Side-chain substitutions in a minibinder against a staphylococcal metallo-endopeptidase

The target was an ImmA/IrrE family metallo-endopeptidase from Staphylococcus.

Target sequence: MTREVSYSRLFSQEIIELISDKSPMILDMSISKDKFYIDVEKIADQLGLKISYVDCEPEESGSIVDNAICVNEKHHKNRQRFTIAHEIGHYLLNHEGKNHRTNDISKYTNNQLVEERKANDIAAQILMPKVQMEAIYIKFLEINDLDNQDKLTLEQKDRLFDYIADKMFVSKSAASYRLLNLGIV

Starting binder sequence: DDDDDDDDFDFDFLLDMFVEILRRFIRSLAESDDDEDAFFDFFDNEDNSDRLERLFRELVNRHGMSPSQAKIIVEEIVIRVIVLALLFFSDR

Here is the predicted structure of the unmutated complex.
């Protein structure tokens, strides 16, 4: 009896194509009741990307140079996971930026801003597949006796984002961004 | 109101159908004894299989989808049911 769902059934066609071009074996990885989240560290390993946790300034998130992902060791683990997925996004999209990522976007060219937005979008798609976000949303509705046609209150949205953050090991802000982008909330 | 896609794909209708089917599966899981084996026995329940087959026939016969498009939609429902079950058991 199969009690797993492969990443090939979770990811969007865009993610499947990007991953297949680099390492199709990743699509044979799976979720289960014991591992519902996406194993972004193992994805990096399967892509041949080395992860190094380094001491850097608090505003620096990470970087990728020559197949090495450098991650700010001072960040919360959920933010570190997003950073890893973000750098995977740059790798999958063949972005050649060598600079450390930072929250100060005034230092980016227009092309770098486009690349950062695409990498964020890829990261969100990897960490929070639509199929799993739908499942969490539907379970949230049923447990709270909510109608799909009812608007969620701000308090209900906050609880939904907490639930996603807990199940997928992402920040609440990442969960909020993903659900808004998907049109679920 | 007769829209210009008579007998064609109604995306909003199908979306609401997805949500309702998945909520019924979640409700059934919440009412069952929390045994994984009981869930997979329930998943093979003929009422659920018959419902999915009826959906396939409705998509083809009443909404004008090709059999291949209808099969894709039914498969998407099956995957979502399994993911919901994994989520349910993950929370225990």
């Amino acid at each position: 009896m199969t009690r797993e769902v492969s990443y090939s059934r979770l990811f969007s066609q865009e993610i499947i194509e990007l991953i297949s071009d680099k390492s199709p074996m990743i699509l044979d990885m799976s979720i289960s009741k014991d591992k519902f989240y996406i194993d972004v560290e193992k994805i990096a390993d399967q892509l041949g990307l080395k992860i190094s946790y380094v001491d850097c300034e608090p505003e620096e998130s990470g970087s990728i140079v020559d197949n090495a992902i450098c991650v700010n060791e001072k960040h919360h683990k959920n933010r570190q996971r997003f950073t890893i997925a973000h750098e995977i996004g740059h790798y999958l999209l063949n972005h050649e930026g060598k600079n450390h990522r930072t929250n100060d976007i005034s230092k980016y060219t227009n092309n770098q801003l486009v690349e950062e937005r695409k990498a964020n979008d890829i990261a969100a798609q990897i960490l929070m597949p639509k199929v799993q976000m739908e499942a969490i949303y539907i379970k949230f509705l049923e447990i709270n006796d909510l109608d799909n046609q009812d608007k969620l209150t701000l308090e209900q949205k906050d609880r939904l984002f907490d639930y996603i953050a807990d199940k997928m090991f992402v920040s609440k802000s990442a969960a909020s961004y993903r659900l808004l982008n998907l049109g679920i909330v | 109101d007769d829209d210009d896609d008579d007998d064609d794909f109604d995306f909003d209708f199908l979306l609401d159908m997805f949500v309702e089917i998945l909520r019924r599966f979640i409700r059934s899981l919440a009412e069952s004894d929390d045994d994984e084996d009981a869930f997979f026995d329930f998943f093979d329940n003929e009422d659920n299989s018959d419902r999915l087959e009826r959906l396939f026939r409705e998509l083809v016969n009443r909404h004008g989808m090709s059999p291949s498009q209808a099969k894709i939609i039914v498969e998407e429902i099956v995957i979502r049911v399994i993911v919901l079950a994994l989520l349910f058991f993950s929370d225990r």

Nothing here was measured: every structure and outcome is a computed prediction.

The p.Glu75Lys/p.Leu84Lys variant was predicted to bind far worse, leaving the starting design as the running best. In binder helix 4, Glu75 had grazed target Arg9 and Leu84 had rested on target Ala135. No reliable pose emerged for the variant. Lysine could have been repelled by Arg9 or been costly to bury against Ala135.

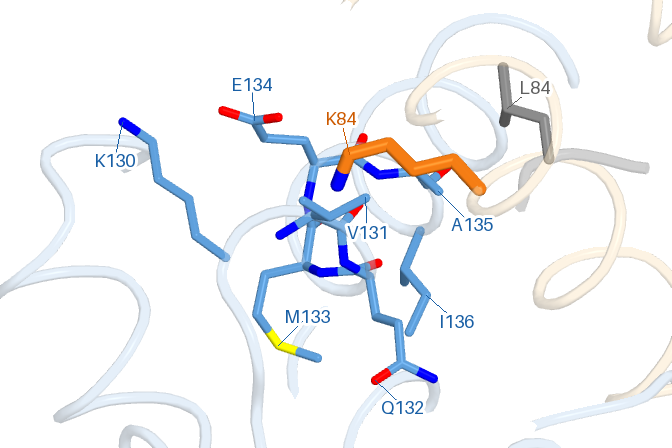
Binder p.Leu84Lys near target Ala135, laid onto the earlier design's pose, with the old side chain gray, the new one orange and target residues blue. Each close-up shows one of several predicted models, with close polar atoms joined by dashes; the text follows the consensus of the predictions, so the two can differ.

For p.Leu15Arg/p.Phe88His, the prediction was tighter binding, and it became the running best. Arg15, in binder helix 1, brushed target Asn148, where leucine had made no steady contact. In helix 4, His88 hydrogen-bonded to target Lys139, which phenylalanine had only skimmed. That bond plausibly helped, though neither substitution was tested alone.

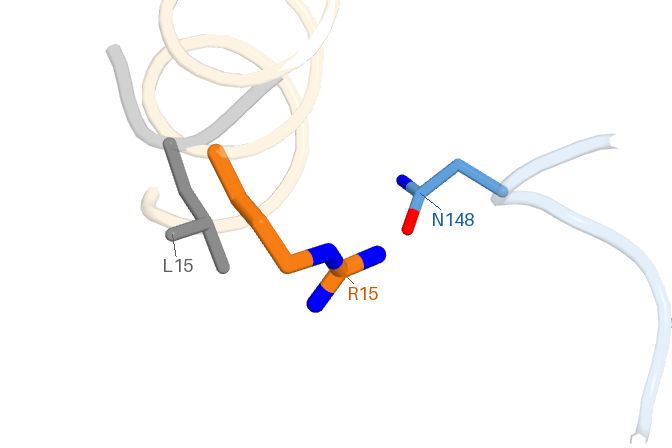
Binder p.Leu15Arg beside target Asn148.

The p.Phe39Leu/p.Ile79Leu/p.Ser90Asn variant looked like an improvement in the predictions, and its substitutions were carried forward too. Leu39, in binder helix 2, gained contact with target Arg3, while Leu79 in helix 4 added target Val131 to its Arg9 contact. In the terminal loop, Asn90 kept serine's hydrogen bonds to the target's Lys33 backbone and Lys167, and reached target Phe36. Binder Asp35 also engaged target Arg3 and Lys33, while binder Asp37 and Phe40 released Arg3. The gain may have been shared among these changes.

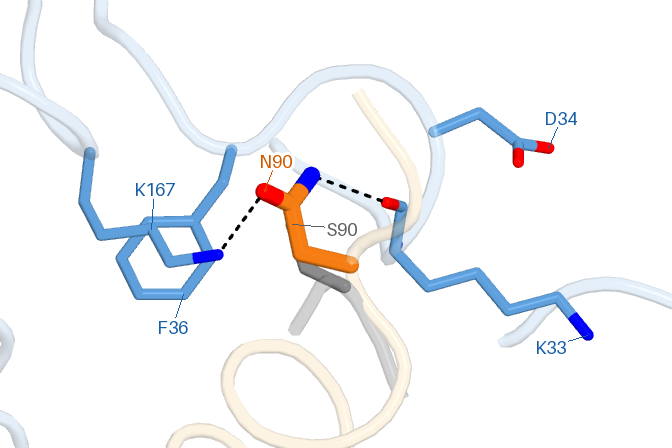
Binder p.Ser90Asn with target Lys33, Phe36 and Lys167.

Next came p.Leu22Glu/p.Phe89Trp: a worse predicted binder, not retained. Binder position 22 in helix 1 still met target Ile138, and position 89 in helix 4 still met target Lys33. However, a carboxylate is a poor partner for isoleucine, and binder Asp35 and Leu39 lost their contacts with target Arg3. Either could have contributed.

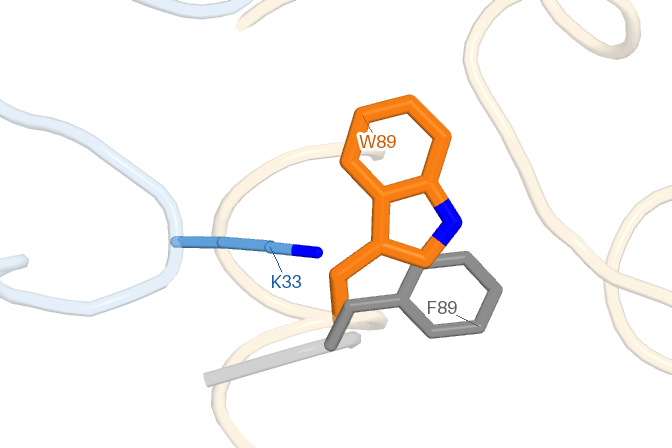
Binder p.Phe89Trp beside target Lys33.

The p.Val19Ile/p.Leu22Gly/p.Leu86Ile variant was expected to bind about as well as the running best, which stood. Binder Ile19 kept target Ile138 and Asn148, and Ile86 kept target Arg3, Val5, Ile31, Ser32 and Phe36, as suits conservative hydrophobic swaps. Gly22 nearly lost contact with target Ile138, suggesting that the binder's leucine there was dispensable in this combination.

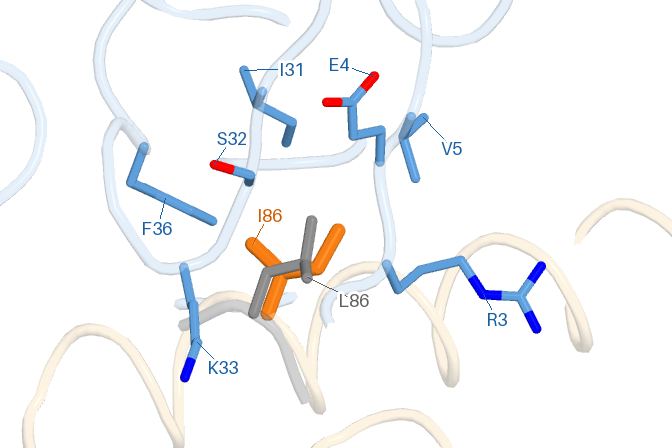
Binder p.Leu86Ile among target Arg3, Val5, Ile31, Ser32 and Phe36.

Against the running best, p.Arg27Pro/p.Asn90Ser came out level in predicted binding and was set aside. Pro27, in binder helix 1, gave up a salt bridge to target Glu142. Ser90 kept the hydrogen bond to target Lys167 but lost Phe36 and the Lys33 backbone bond. New hydrogen bonds from binder Arg15 to the backbone of target Gly183 and Ile184 may have compensated.

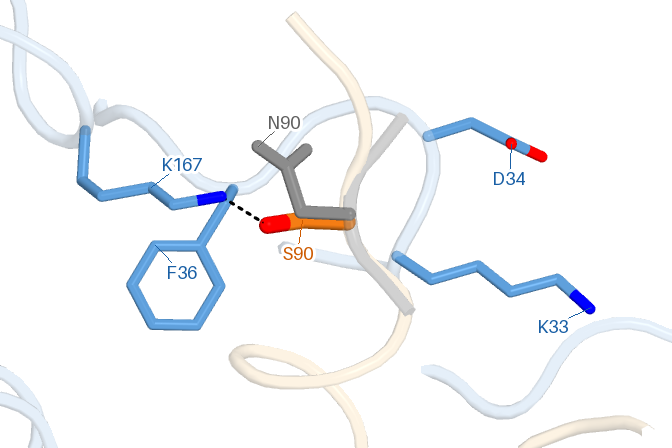
Binder p.Asn90Ser with target Lys33, Phe36 and Lys167.

The p.Glu36Ala/p.Phe89Leu variant was one to drop, with weaker predicted binding. In binder helix 2, Ala36 traded glutamate's salt bridge with target Arg3 for a hydrogen bond from its own backbone. Leu89 still touched target Lys33, but binder Asp35 lost its bonds to both target residues. Weaker pairing with this basic patch was a possible cause.

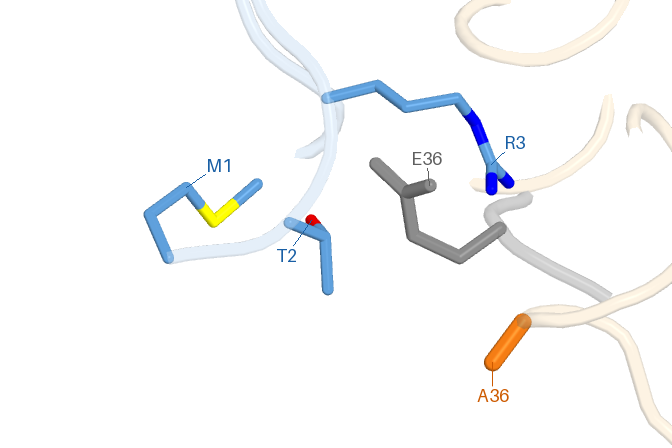
Binder p.Glu36Ala beside target Met1, Thr2 and Arg3.

For p.Arg15Met/p.Arg80Glu, the prediction was about equally tight binding, so the running best stayed. Binder Met15 skimmed target Asn148, as arginine had. Glu80, in helix 4, kept target Val131 but replaced a salt bridge to target Glu134 with a like-charge encounter. The contacts did not explain why this was tolerated.

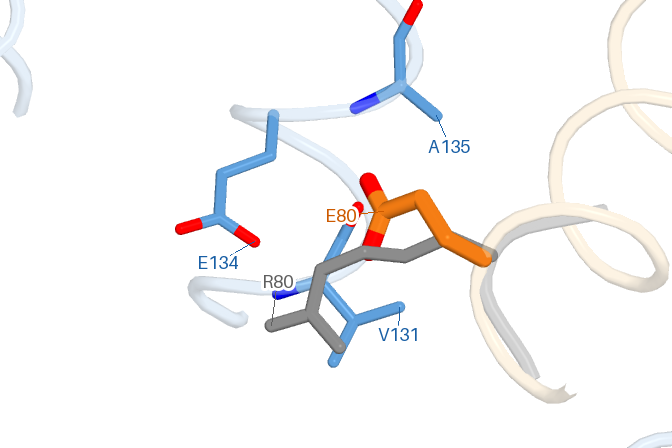
Binder p.Arg80Glu near target Val131 and Glu134.

The p.Asp16Asn/p.Ile26Val/p.Glu36Gln variant looked like a wash in the predictions and was not kept. In binder helix 1, Asn16 held target Gln149 but released Asn148, and the shorter Val26 held target Lys139 and Glu142 but released Ile138. Gln36 exchanged the salt bridge to target Arg3 for a hydrogen bond to the target's Met1 backbone, so that bridge seemed replaceable.

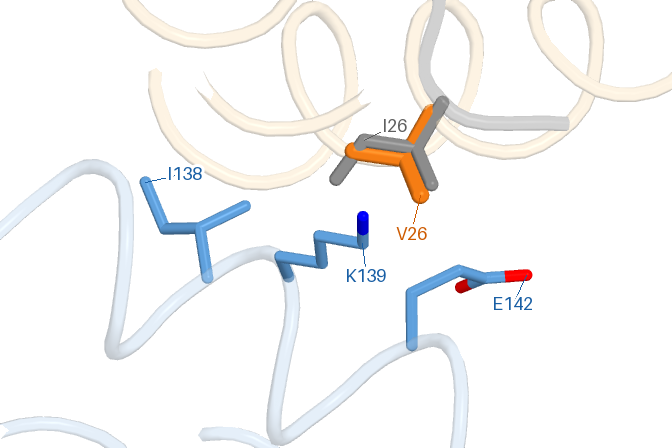
Binder p.Ile26Val with target Ile138, Lys139 and Glu142.

Then came p.Leu86Ile/p.Asn90Phe/p.Arg92Gln: no clear change in predicted binding, and no new running best. Binder Ile86 kept leucine's partners and added target Glu4. Phe90 lay against target Lys33, Asp34, Phe36 and Lys167 without hydrogen bonding, while Gln92, at the binder's end, lost the salt bridge to target Asp166. Broader packing may have offset the polar losses.

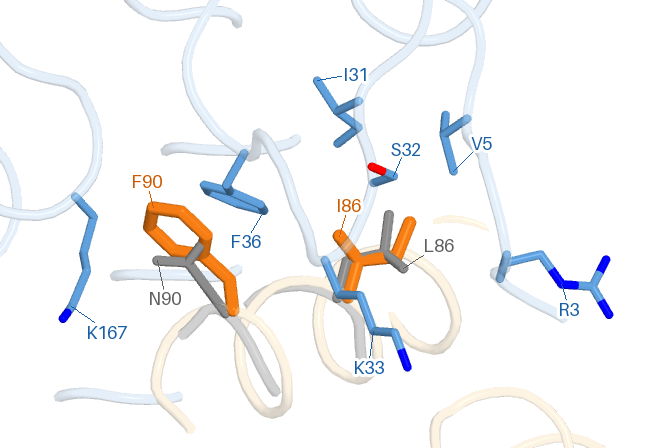
Binder p.Leu86Ile/p.Asn90Phe with target Val5, Ile31, Lys33, Phe36 and Lys167.

The p.Val19Ile/p.Arg23Met/p.Asn90Phe variant was expected to bind less tightly than the running best and was discarded. In binder helix 1, Arg23 had hydrogen-bonded to the backbone of target Leu141 and Leu146 and formed a salt bridge with Glu142. Met23 merely rested on target Ile138 and Leu141. Binder Ile19 and Phe90 made the same contacts as in earlier neutral variants, making the lost arginine the likeliest cause.

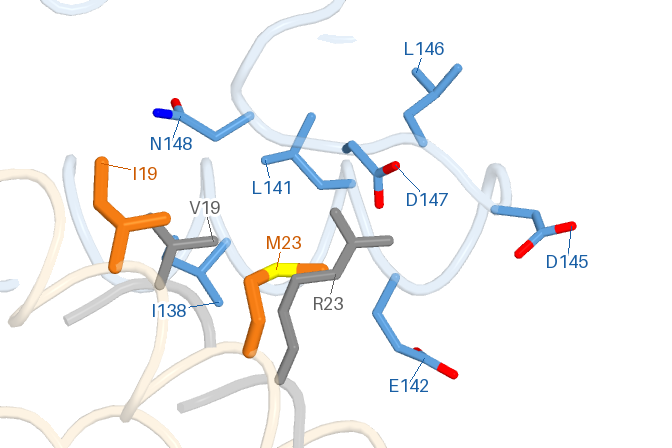
Binder p.Val19Ile/p.Arg23Met near target Ile138, Leu141, Glu142, Leu146 and Asn148.

Against the running best, p.Leu87Tyr/p.Phe89Leu/p.Asp91Phe came out lower in predicted binding and was set aside. Tyr87, in binder helix 4, kept target Phe36, Ile136, Lys139 and Lys167, and Leu89 kept target Lys33. In the loop, Phe91 only grazed target Lys139 and Lys167, where aspartate had made no steady contact. Binder Asp35 again lost its bonds, and removing an acid near lysines may also have hurt.

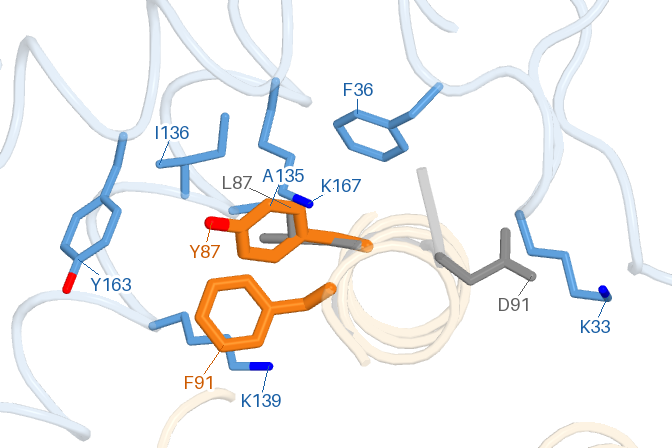
Binder p.Leu87Tyr/p.Asp91Phe near target Phe36, Ile136, Lys139 and Lys167.

The p.Asp35Glu/p.Phe89Glu/p.Arg92Tyr variant brought no predicted gain or loss, and the running best stayed. Binder Glu35 lost target Arg3 and Lys33, and Tyr92 lost target Asp166, so those contacts were apparently not essential. Glu89 still lay against target Lys33, where its negative charge might have compensated, although no salt bridge appeared.

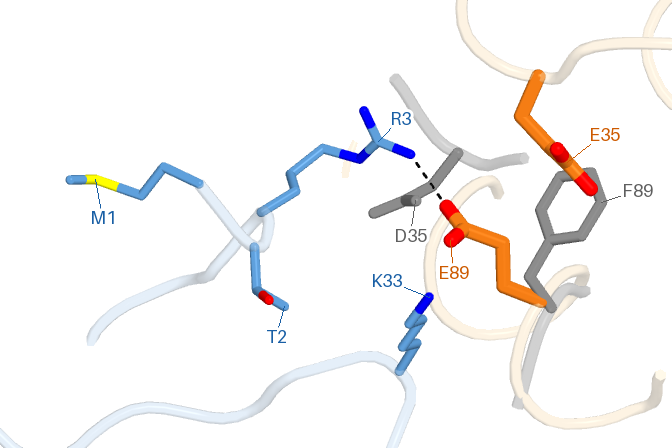
Binder p.Asp35Glu/p.Phe89Glu near target Arg3 and Lys33.

For p.Asp35Glu/p.Leu87Met, the prediction was binding on a par with the running best, which stood. This time binder Glu35 preserved aspartate's bonds to target Arg3 and Lys33. Flexible, hydrophobic Met87 kept leucine's partners and added a backbone hydrogen bond to target Lys167, while binder Asn90 lost its bond to that lysine, perhaps an even trade.

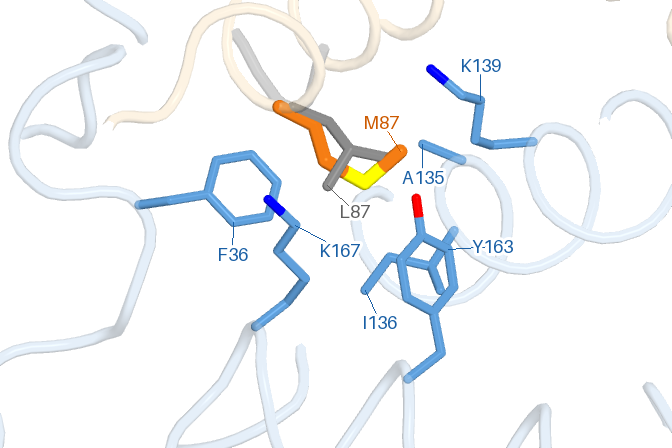
Binder p.Leu87Met among target Phe36, Ile136, Lys139 and Lys167.

The p.Leu84Ile/p.Leu87Asp variant looked about even in the predictions and was not adopted. Binder Ile84 stayed on target Ala135. Asp87 lost target Ile136 but kept Phe36, formed salt bridges with Lys139 and Lys167, and hydrogen-bonded to Tyr163. This lysine-rimmed site seemed to accept charge pairing in place of hydrophobic packing.

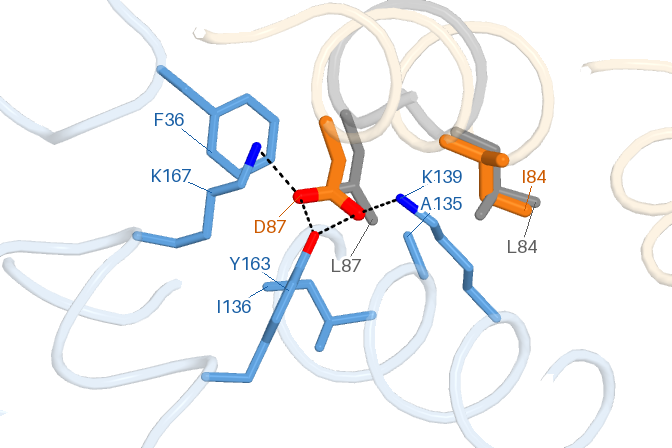
Binder p.Leu84Ile/p.Leu87Asp with target Ala135, Lys139, Tyr163 and Lys167.

With p.Arg23Leu/p.Arg80Phe/p.Leu87Met, the result was a worse predicted binder, not retained. Binder Leu23 made no steady contact, and nearby Arg27 lost its salt bridge to target Glu142. Phe80 traded its predecessor's salt bridge for packing on target Val131, Glu134, Ala135 and Ile138, while Met87 lost target Lys167. Since changes at binder positions 80 and 87 had been tolerated before, suspicion again fell on losing Arg23.

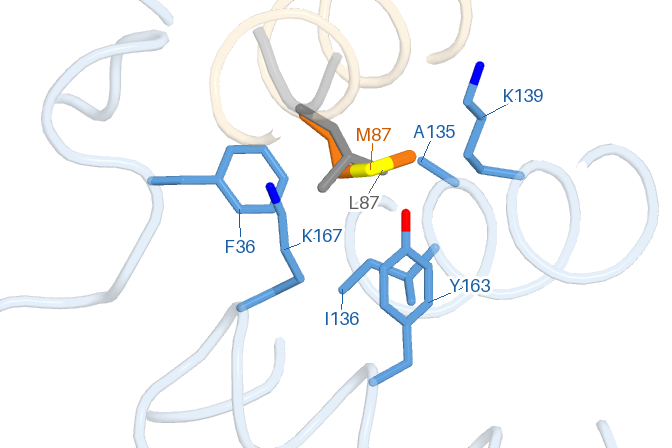
Binder p.Leu87Met near target Phe36, Ile136, Lys139 and Lys167.

The best design overall carried p.Leu15Arg/p.Phe39Leu/p.Ile79Leu/p.Phe88His/p.Ser90Asn. It had a confidently modelled interface and was predicted to bind better than the starting design.

Final binder sequence: DDDDDDDDFDFDFLRDMFVEILRRFIRSLAESDDDEDALFDFFDNEDNSDRLERLFRELVNRHGMSPSQAKIIVEEIVLRVIVLALLHFNDR

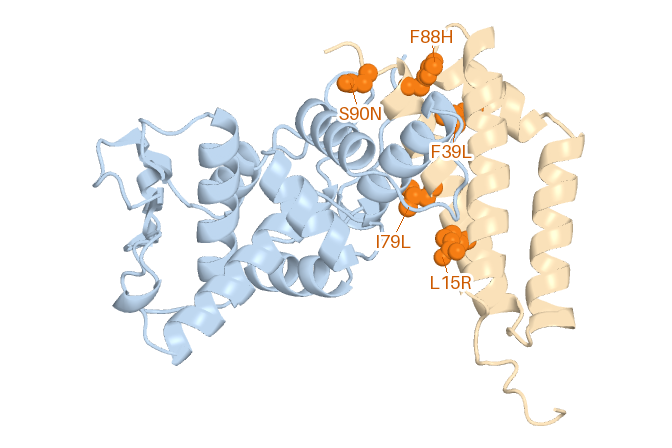
The final complex, with the target pale blue, the binder pale orange and side chains that differ from the start as orange spheres.

The predictions favored a binder whose helix 4 laid hydrophobic side chains at positions 79, 82, 83, 84 and 86 across target Val5, Ile31, Phe36, Val131 and Ala135. In helix 1 they favored arginine at 23, bonding to target Glu142 and the neighboring backbone, with nonpolar residues at 19 and 26 near target Ile138. The best design also placed acids at binder positions 35 and 36 facing target Arg3 and Lys33, and hydrogen-bonding residues at 88 and 90 facing target Lys139 and Lys167, though none of these appeared indispensable. Binder position 87 accepted leucine, methionine or aspartate.

The predictions argued most strongly against lysines at binder positions 75 and 84 together, and repeatedly against a hydrophobic replacement for Arg23. Variants with leucine or tryptophan at 89 also fared worse, whereas the one with glutamate held level. Because substitutions always came in groups, these preferences remain inferences.